# Designing a minibinder for a ClpS core domain protein

The target is the adaptor protein ClpS core domain-containing protein from Chlorellaceae.

Target sequence: MTGTSSVPSRDLGRQQREWRYARHMQPPNFRVLLHNDTVNRSDYVVRVLVKVVDGLTEDTASGIMQEAHTTGVALVTSCFQELAELYCQRLRGCGLRSSLEPVRPNFSGAGASS

Starting binder sequence: SEIEELAREVIEAYRRDDIEEILRLRRKLRRIAEEEFPEGRIQIWFDRKEERLYLFNLDENLYKELN

Predicted complex (target, then binder):
């Protein structure tokens, strides 16, 4: 009979306390939104989007502008908070209507109490 | 370590609300952390309420606090 069988079956993760499983933590992301705008010309809106938001193409920016026009609001991009805030600030500085919202947890559609 | 030294700079940039430095230092920290921990994509999160800085390994579903 091995008396050492009582050694906890914990993996090497306990000895590497720096890393833990992230089951209860997720890094938050934010959506940068563009709202419908009756003041600015569509070509100006597209040009600002491409200038301000890294990685947008003219075609993608045109689609974003058209969606905002059609539905009232469009998603520009999602990124970490500080970059999203900067994008929103810069879009507003160019005269566009922009806002932020946090990305919601995946299970918000369950409709149950938390 | 280089990650720990950079983490302190990141935290200080957040405390100053220095957006340009935050963005620059986060990019550098992510790049270095991905080199040291190549098992997955690295994401950085600063919990402003607790003033704690975290690394996440998104592919391994792991996290750790930096000081």
């Amino acid at each position: 009979m091995t008396g050492t069988s009582s050694v906890p079956s914990r993996d090497l993760g306990r000895q590497q306390r720096e890393w833990r499983y992230a089951r209860h933590m997720q890094p938050p992301n934010f959506r940068v939104l563009l709202h419908n705008d009756t003041v600015n010309r569509s070509d100006y809106v597209v040009r600002v989007l491409v200038k301000v938001v890294d990685g947008l193409t003219e075609d993608t920016a045109s689609g974003i502008m058209q969606e905002a026009h059609t539905t009232g609001v469009a998603l520009v991009t999602s990124c970490f908070q500080e970059l999203a805030e900067l994008y929103c600030q810069r879009l507003r500085g160019c005269g566009l209507r922009s806002s932020l919202e946090p990305v919601r947890p995946n299970f918000s559609g369950a409709g149950a109490s938390s | 370590s280089e990650i720990e030294e950079l983490a302190r700079e990141v935290i200080e940039a957040y405390r100053r609300d220095d957006i340009e430095e935050i963005l620059r230092l986060r990019r550098k920290l992510r790049r270095i952390a991905e080199e040291e921990f190549p098992e997955g994509r690295i994401q950085i999160w600063f919990d402003r309420k607790e003033e704690r800085l975290y690394l996440f390994n998104l592919d391994e579903n792991l996290y750790k606090e930096l000081n």

All structures and binding outcomes here are computed predictions that experiments would need to confirm.

## 1. K64R

Binder K64, on the third strand, lies against target W19. Would you expect K64R to help this binder engage the target?

Result: No, predicted engagement seems unaffected, and the starting design stays. Arginine also meets W19, probably because either long side chain can lie along the indole ring.

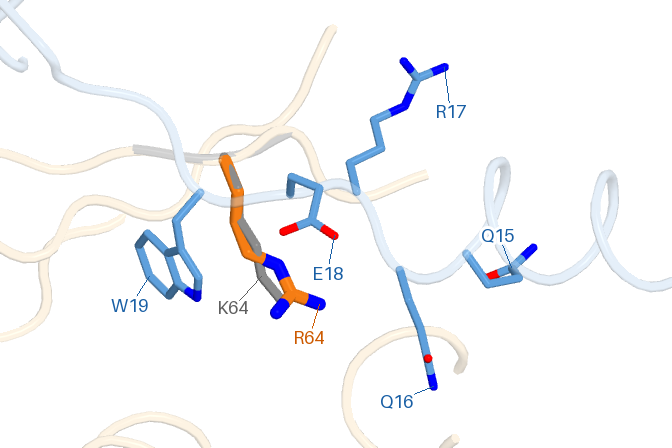
K64R near target R17, E18 and W19, with the old binder overlaid on the new pose: old side chain gray, new one orange, target residues blue. Here and below, any dashes link polar atoms that lie close in one sampled model; the description keeps to bonds found in a majority of the models.

## 2. F46Y

Binder F46, on the first strand, has no consistent contact with the target. Should we expect F46Y to leave binding intact, or change it?

Result: Predicted binding stays intact, and the change is not kept. Tyrosine finds no steady partner either, which may explain why its hydroxyl adds nothing. Elsewhere, binder R26 loses its salt bridge to target E82.

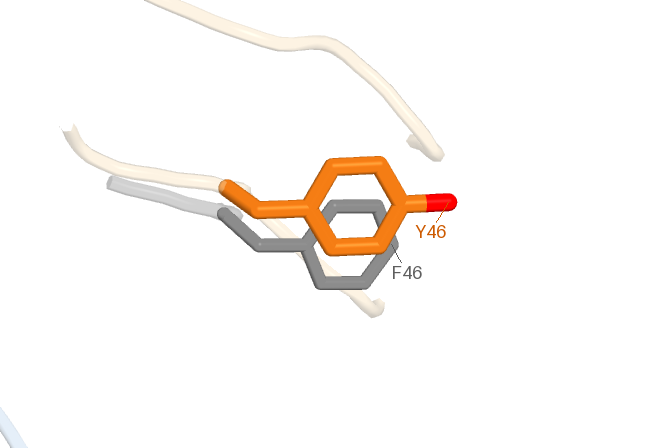
F46Y, with no target residue near enough to draw.

## 3. F56L and L58Y

Binder F56, on the second strand, covers target A22, M25, Q26 and P27, and L58 in the following loop also touches P27. Is F56L with L58Y likely to harm binding?

Result: Yes, the pair is predicted to be harmful. The binder shifts, L56 reaches only target M25 and P27, and Y58 stays on P27 while binder Q43 leaves it. Leucine may cover this loop less well than a flat ring, though the pair cannot isolate that effect.

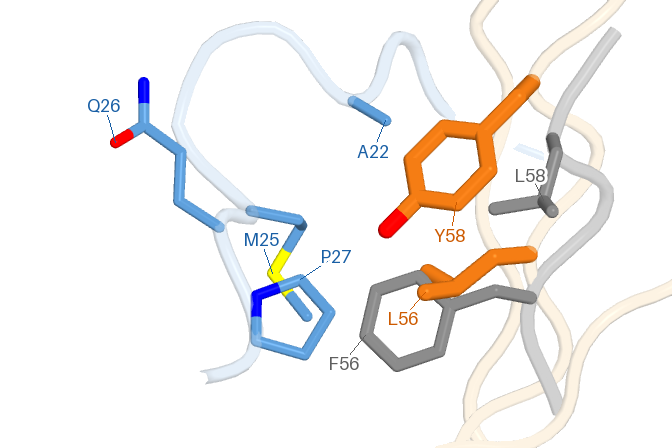
F56L and L58Y beside target A22, M25, Q26 and P27.

## 4. R26M and N57H

Binder R26, on the second helix, touches target F80 and forms a salt bridge with E82. Binder N57, on the second strand, meets target W19. Can you tell whether R26M with N57H damages the interface?

Result: Binding is predicted to hold, without a gain to carry forward. M26 rests against target E82, and H57 keeps W19. Binder Y14 moves its hydrogen bond from target E82 to E85 and binder I19 reaches target Q89, perhaps offsetting the lost salt bridge.

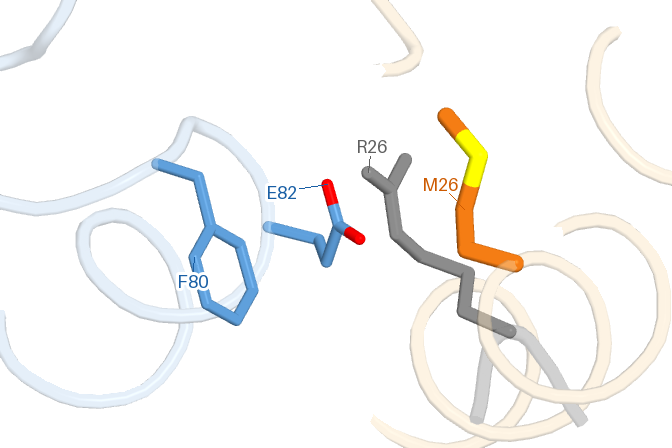
R26M beside target F80 and E82.

## 5. R26A

Alanine removes most of the binder side chain that reaches target F80 and E82. Would you expect R26A to help engagement?

Result: No, modelled engagement is about the same, so arginine stays. A26 still touches target E82, while binder Y14 moves to target Q81 and binder I19 gains target E85 and Q89. The helices seem able to compensate for the missing charge.

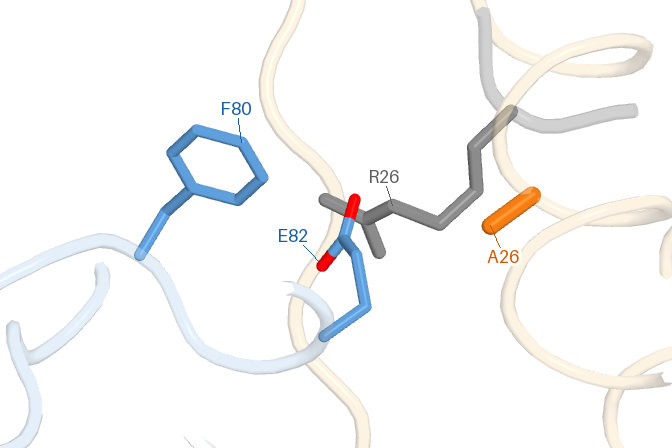
R26A beside target F80 and E82.

## 6. I22V and F56A

Binder I22, on the second helix, touches target E82, while F56 spans target A22, M25, Q26 and P27. Should we expect I22V with F56A to leave binding intact, or change it?

Result: Predicted binding changes greatly for the worse, and no reliable bound arrangement emerges. Removing the broad ring is a plausible cause, but valine may contribute.

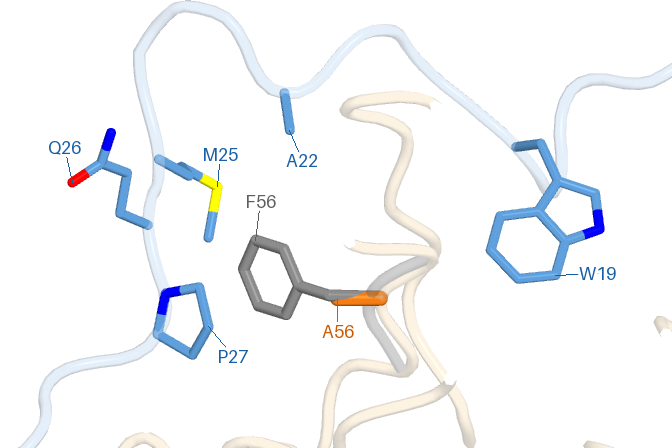
F56A laid onto the earlier design's pose, near target W19, A22, M25, Q26 and P27.

## 7. R26L and R48N

Binder R26 and the loop residue R48 each form a salt bridge with target E82. Is R26L with R48N likely to harm binding?

Result: Yes, the predicted harm is large, and the binder cannot be placed with confidence. Since methionine and alanine are tolerated at position 26, losing both positive partners of E82 may be the trouble. Either change could also be costly by itself.

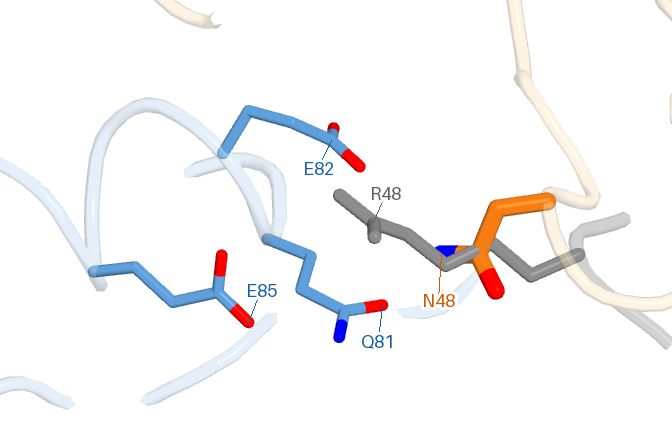
R48N laid onto the earlier design's pose, near target Q81, E82 and E85.

## 8. L23M and R26Q

On the binder's second helix, L23 contacts target F80, E82 and L83, while R26 shares F80 and E82. Can you tell whether L23M with R26Q damages the interface?

Result: Binding is predicted to suffer. The binder shifts, M23 moves to target E85, L86 and Q89, and binder Q26 only grazes Q81 and E82. Binder Y14 and I22 also leave E82, so a looser hold there may explain the pair's cost.

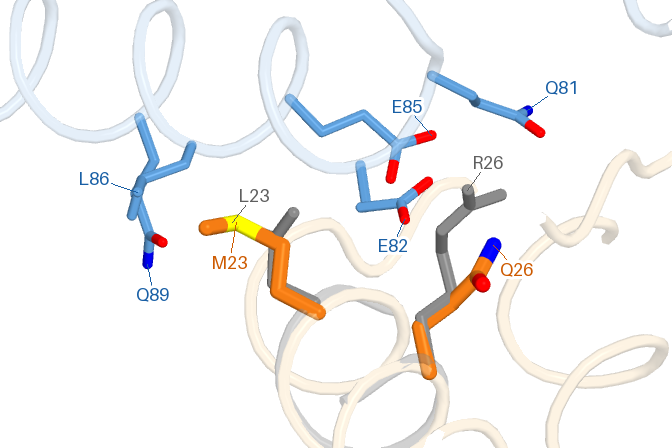
L23M and R26Q near target Q81, E82, E85, L86 and Q89, with the old binder overlaid on the new pose.

## 9. L62I and K64R

On the binder's third strand, L62 lies along target W19, R20 and Y21, and K64 meets W19. Would you expect L62I with K64R to help engagement?

Result: No, predicted engagement seems unaffected, and neither change is kept. Isoleucine retains leucine's partners, and arginine adds target R17 to W19. Both preserve the original chemistry, which probably explains the tolerance.

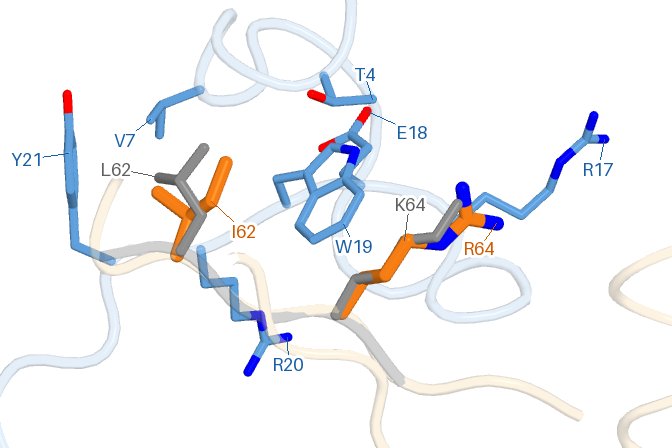
L62I and K64R near target R17 through Y21, with the old binder overlaid on the new pose.

## 10. N57G

Binder N57 touches target W19 from the second strand. Should we expect N57G to leave binding intact, or change it?

Result: Predicted binding becomes far worse, with no dependable placement on the target. Histidine is tolerated here in design 4, so asparagine itself seems dispensable. Glycine offers W19 no side chain and may also loosen the strand.

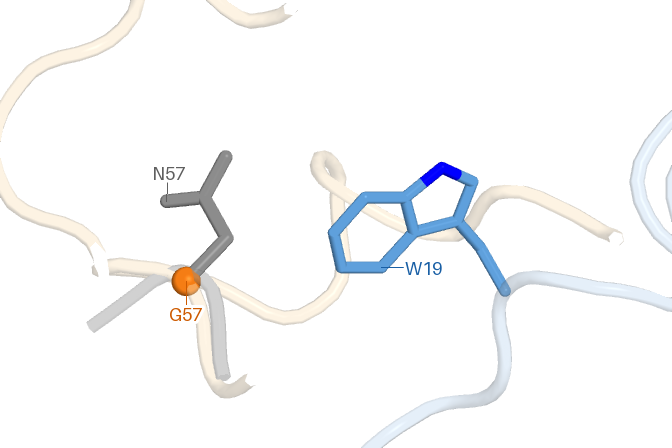
N57G laid onto the earlier design's pose, beside target W19.

## 11. F56L

Binder F56, the ring against target A22, M25, Q26 and P27, now changes alone. Is F56L likely to harm binding?

Result: Yes, severe harm is predicted, and the bound arrangement is uncertain. Hydrophobicity alone seems insufficient without the ring's breadth. The milder loss in design 3 suggests that L58Y partly compensates there.

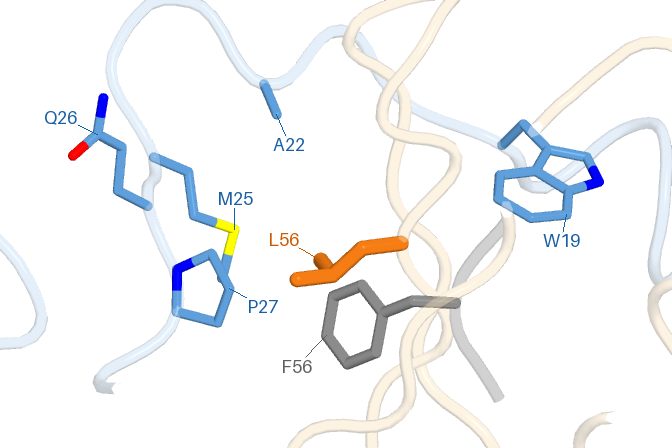
F56L near target W19, A22, M25, Q26 and P27.

## 12. L55E

Binder L55, on the second strand, rests against target W19. Can you tell whether L55E damages the interface?

Result: Binding is expected to suffer. Glutamate still touches W19, and binder Q43 gains a hydrogen bond to target N29. Keeping a contact is apparently not enough, perhaps because a carboxylate gives up water beside the indole for little return.

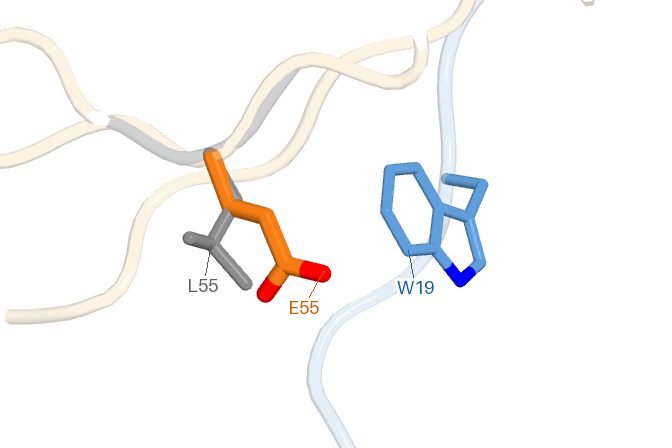
L55E beside target W19, with the old binder overlaid on the new pose.

## 13. L55Y and N61F

Binder L55 meets target W19, while N61 on the third strand makes a backbone hydrogen bond with target A22. Would you expect L55Y with N61F to help engagement?

Result: No, the pair is predicted to hinder it greatly, leaving no trustworthy pose. The larger rings may crowd W19 or disturb the backbone pairing, but neither can be singled out. The starting binder remains the best design so far.

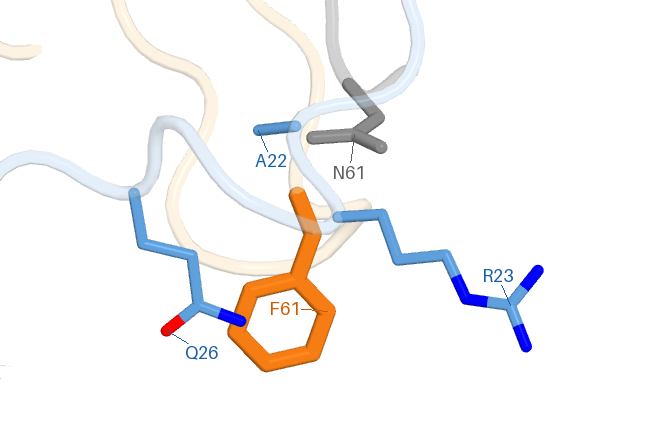
N61F near target A22, R23 and Q26.

## 14. E20D and W45Y

Binder E20, on the second helix, has no lasting target contact. Binder W45, on the first strand, covers target M25, P27 and P28. Should we expect E20D with W45Y to leave binding intact, or change it?

Result: Predicted binding changes for the better, and both changes carry forward. In a shifted pose, D20 hydrogen-bonds to target Q89, and Y45 meets target P27, P28 and F30. Binder Y14 trades target E82 for E85, which binder I19 also reaches. The smaller side chains may let helix and sheet settle together, though their contributions cannot be separated.

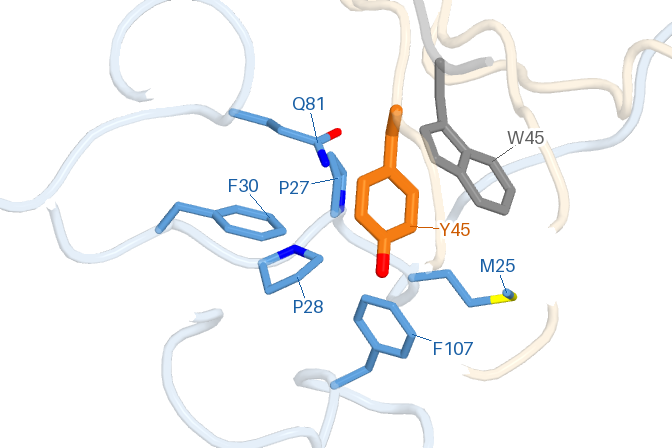
W45Y near target M25, P27, P28 and F30.

## 15. L62E

In the best design so far, binder L62 lies against target W19 and Y21. Is L62E likely to harm binding?

Result: Yes, it is predicted to be harmful. Glutamate keeps W19 but loses Y21, which binder N61 now touches. These aromatic rings probably favor a nonpolar neighbor, consistent with isoleucine being tolerated here.

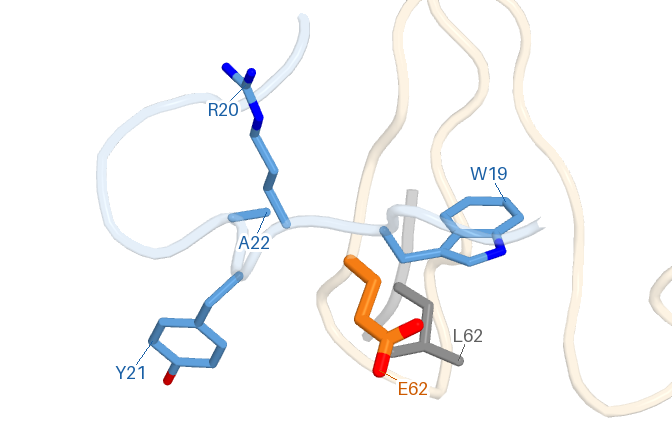
L62E beside target W19, R20, Y21 and A22.

## 16. F37Y and L62E

Binder F37 reaches target W19 from a loop, while L62 contacts W19 and Y21. Can you tell whether F37Y with L62E damages the interface?

Result: Modelled binding suffers, so neither change is kept. Both new residues touch target W19, but E62 again misses Y21, and binder R26 loses its salt bridge to target E82. L62E alone could account for the decline, and tyrosine does not rescue it.

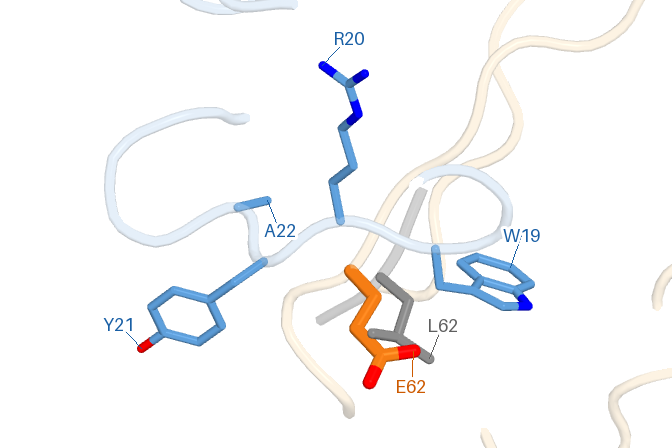
L62E in this paired design, near target W19 through A22.

## 17. I3E

Binder I3, on the first helix, makes no regular contact with the target. Would you expect I3E to help engagement?

Result: Yes, it is predicted to help, and it joins E20D and W45Y in the best design so far. E3 has no steady partner either. Binder E36 gains a hydrogen bond to target W19, while binder N57 leaves W19 and F56 leaves target A22. These contacts do not clearly explain the gain.

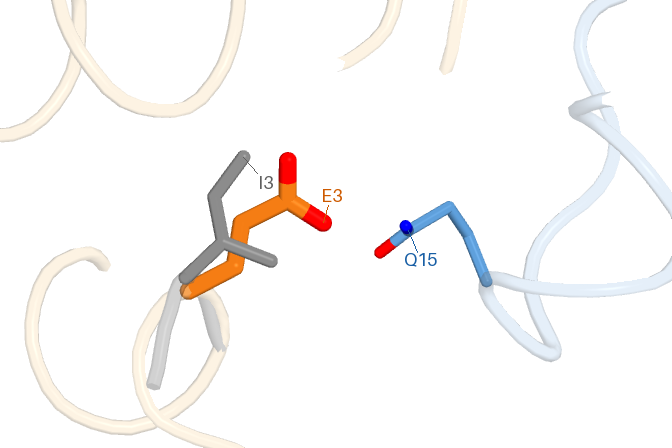
I3E with target Q15, the old binder overlaid on the new pose.

## 18. R26L and Y45W

Binder R26 now hydrogen-bonds to target Q81 and forms salt bridges with E82 and E85. Binder Y45 covers target P27, P28 and F30. Should we expect R26L with Y45W to leave binding intact, or change it?

Result: Predicted binding becomes far worse. Tryptophan retains tyrosine's partners, but leucine merely rests against target E82. Losing arginine's polar network is the likelier cause, although neither change is tested alone.

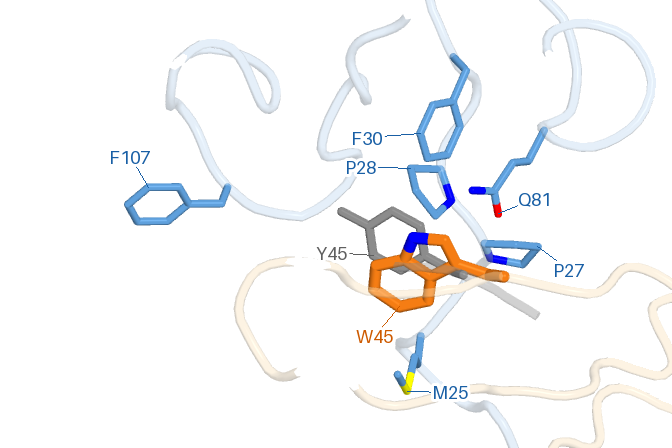
Y45W near target M25, P27, P28 and F30.

## 19. F37V

Binder F37 sets its ring against target W19. Is F37V likely to harm binding?

Result: No, it is predicted to be neutral, and phenylalanine stays. Valine still touches W19, binder N57 regains it, and F56 regains target A22, while binder K64 loses target E18. An aromatic ring seems optional here.

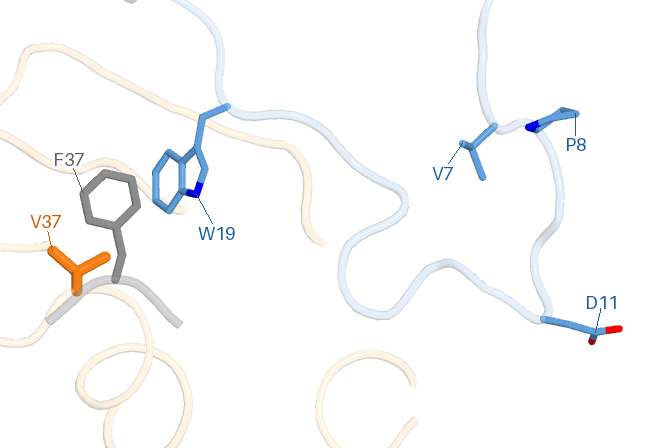
F37V near target V7, P8, D11 and W19.

## What does this target want from a binder?

The best design overall is design 17, which carries I3E, E20D and W45Y. It has a confidently modelled interface and is predicted to bind far better than the start.

Final sequence: SEEEELAREVIEAYRRDDIDEILRLRRKLRRIAEEEFPEGRIQIYFDRKEERLYLFNLDENLYKELN

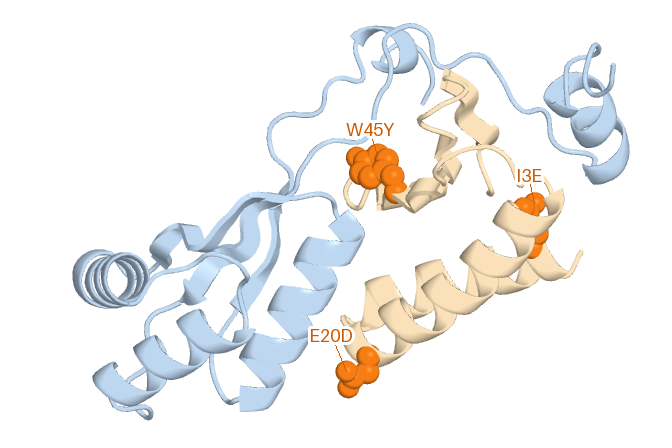
The final complex, with the target pale blue, the binder pale orange and side chains that differ from the start as orange spheres.

Around target W19 and Y21, the predictions favor nonpolar side chains: leucine at binder position 55, leucine or isoleucine at 62, and phenylalanine or valine at 37. Lysine or arginine serves at 64. Alongside them, binder N61 and Y63 pair backbone to backbone with target A22 and R20.

Against the target stretch from M25 to F30, they favor aromatic rings, which suit its prolines: phenylalanine at binder position 56, and tyrosine at 45 when accompanied by D20.

Along the target helix, they favor complementary polar groups. Binder R26 and R30 meet target E82, binder R26 and Y14 engage E85, binder D20 reaches Q89, and binder D17 pairs with R92. Binder I19 and L23 supply nonpolar contact. R26 is replaceable in the starting pose but may matter more in the final one. Glutamate is also favored at binder position 3, for no clear reason.

The predictions argue against glutamate at binder positions 55 and 62, glycine at 57, and smaller aliphatic residues at 56. They also disfavor R26L with either R48N or Y45W, L23M with R26Q, and L55Y with N61F, though those warnings apply only to the pairs.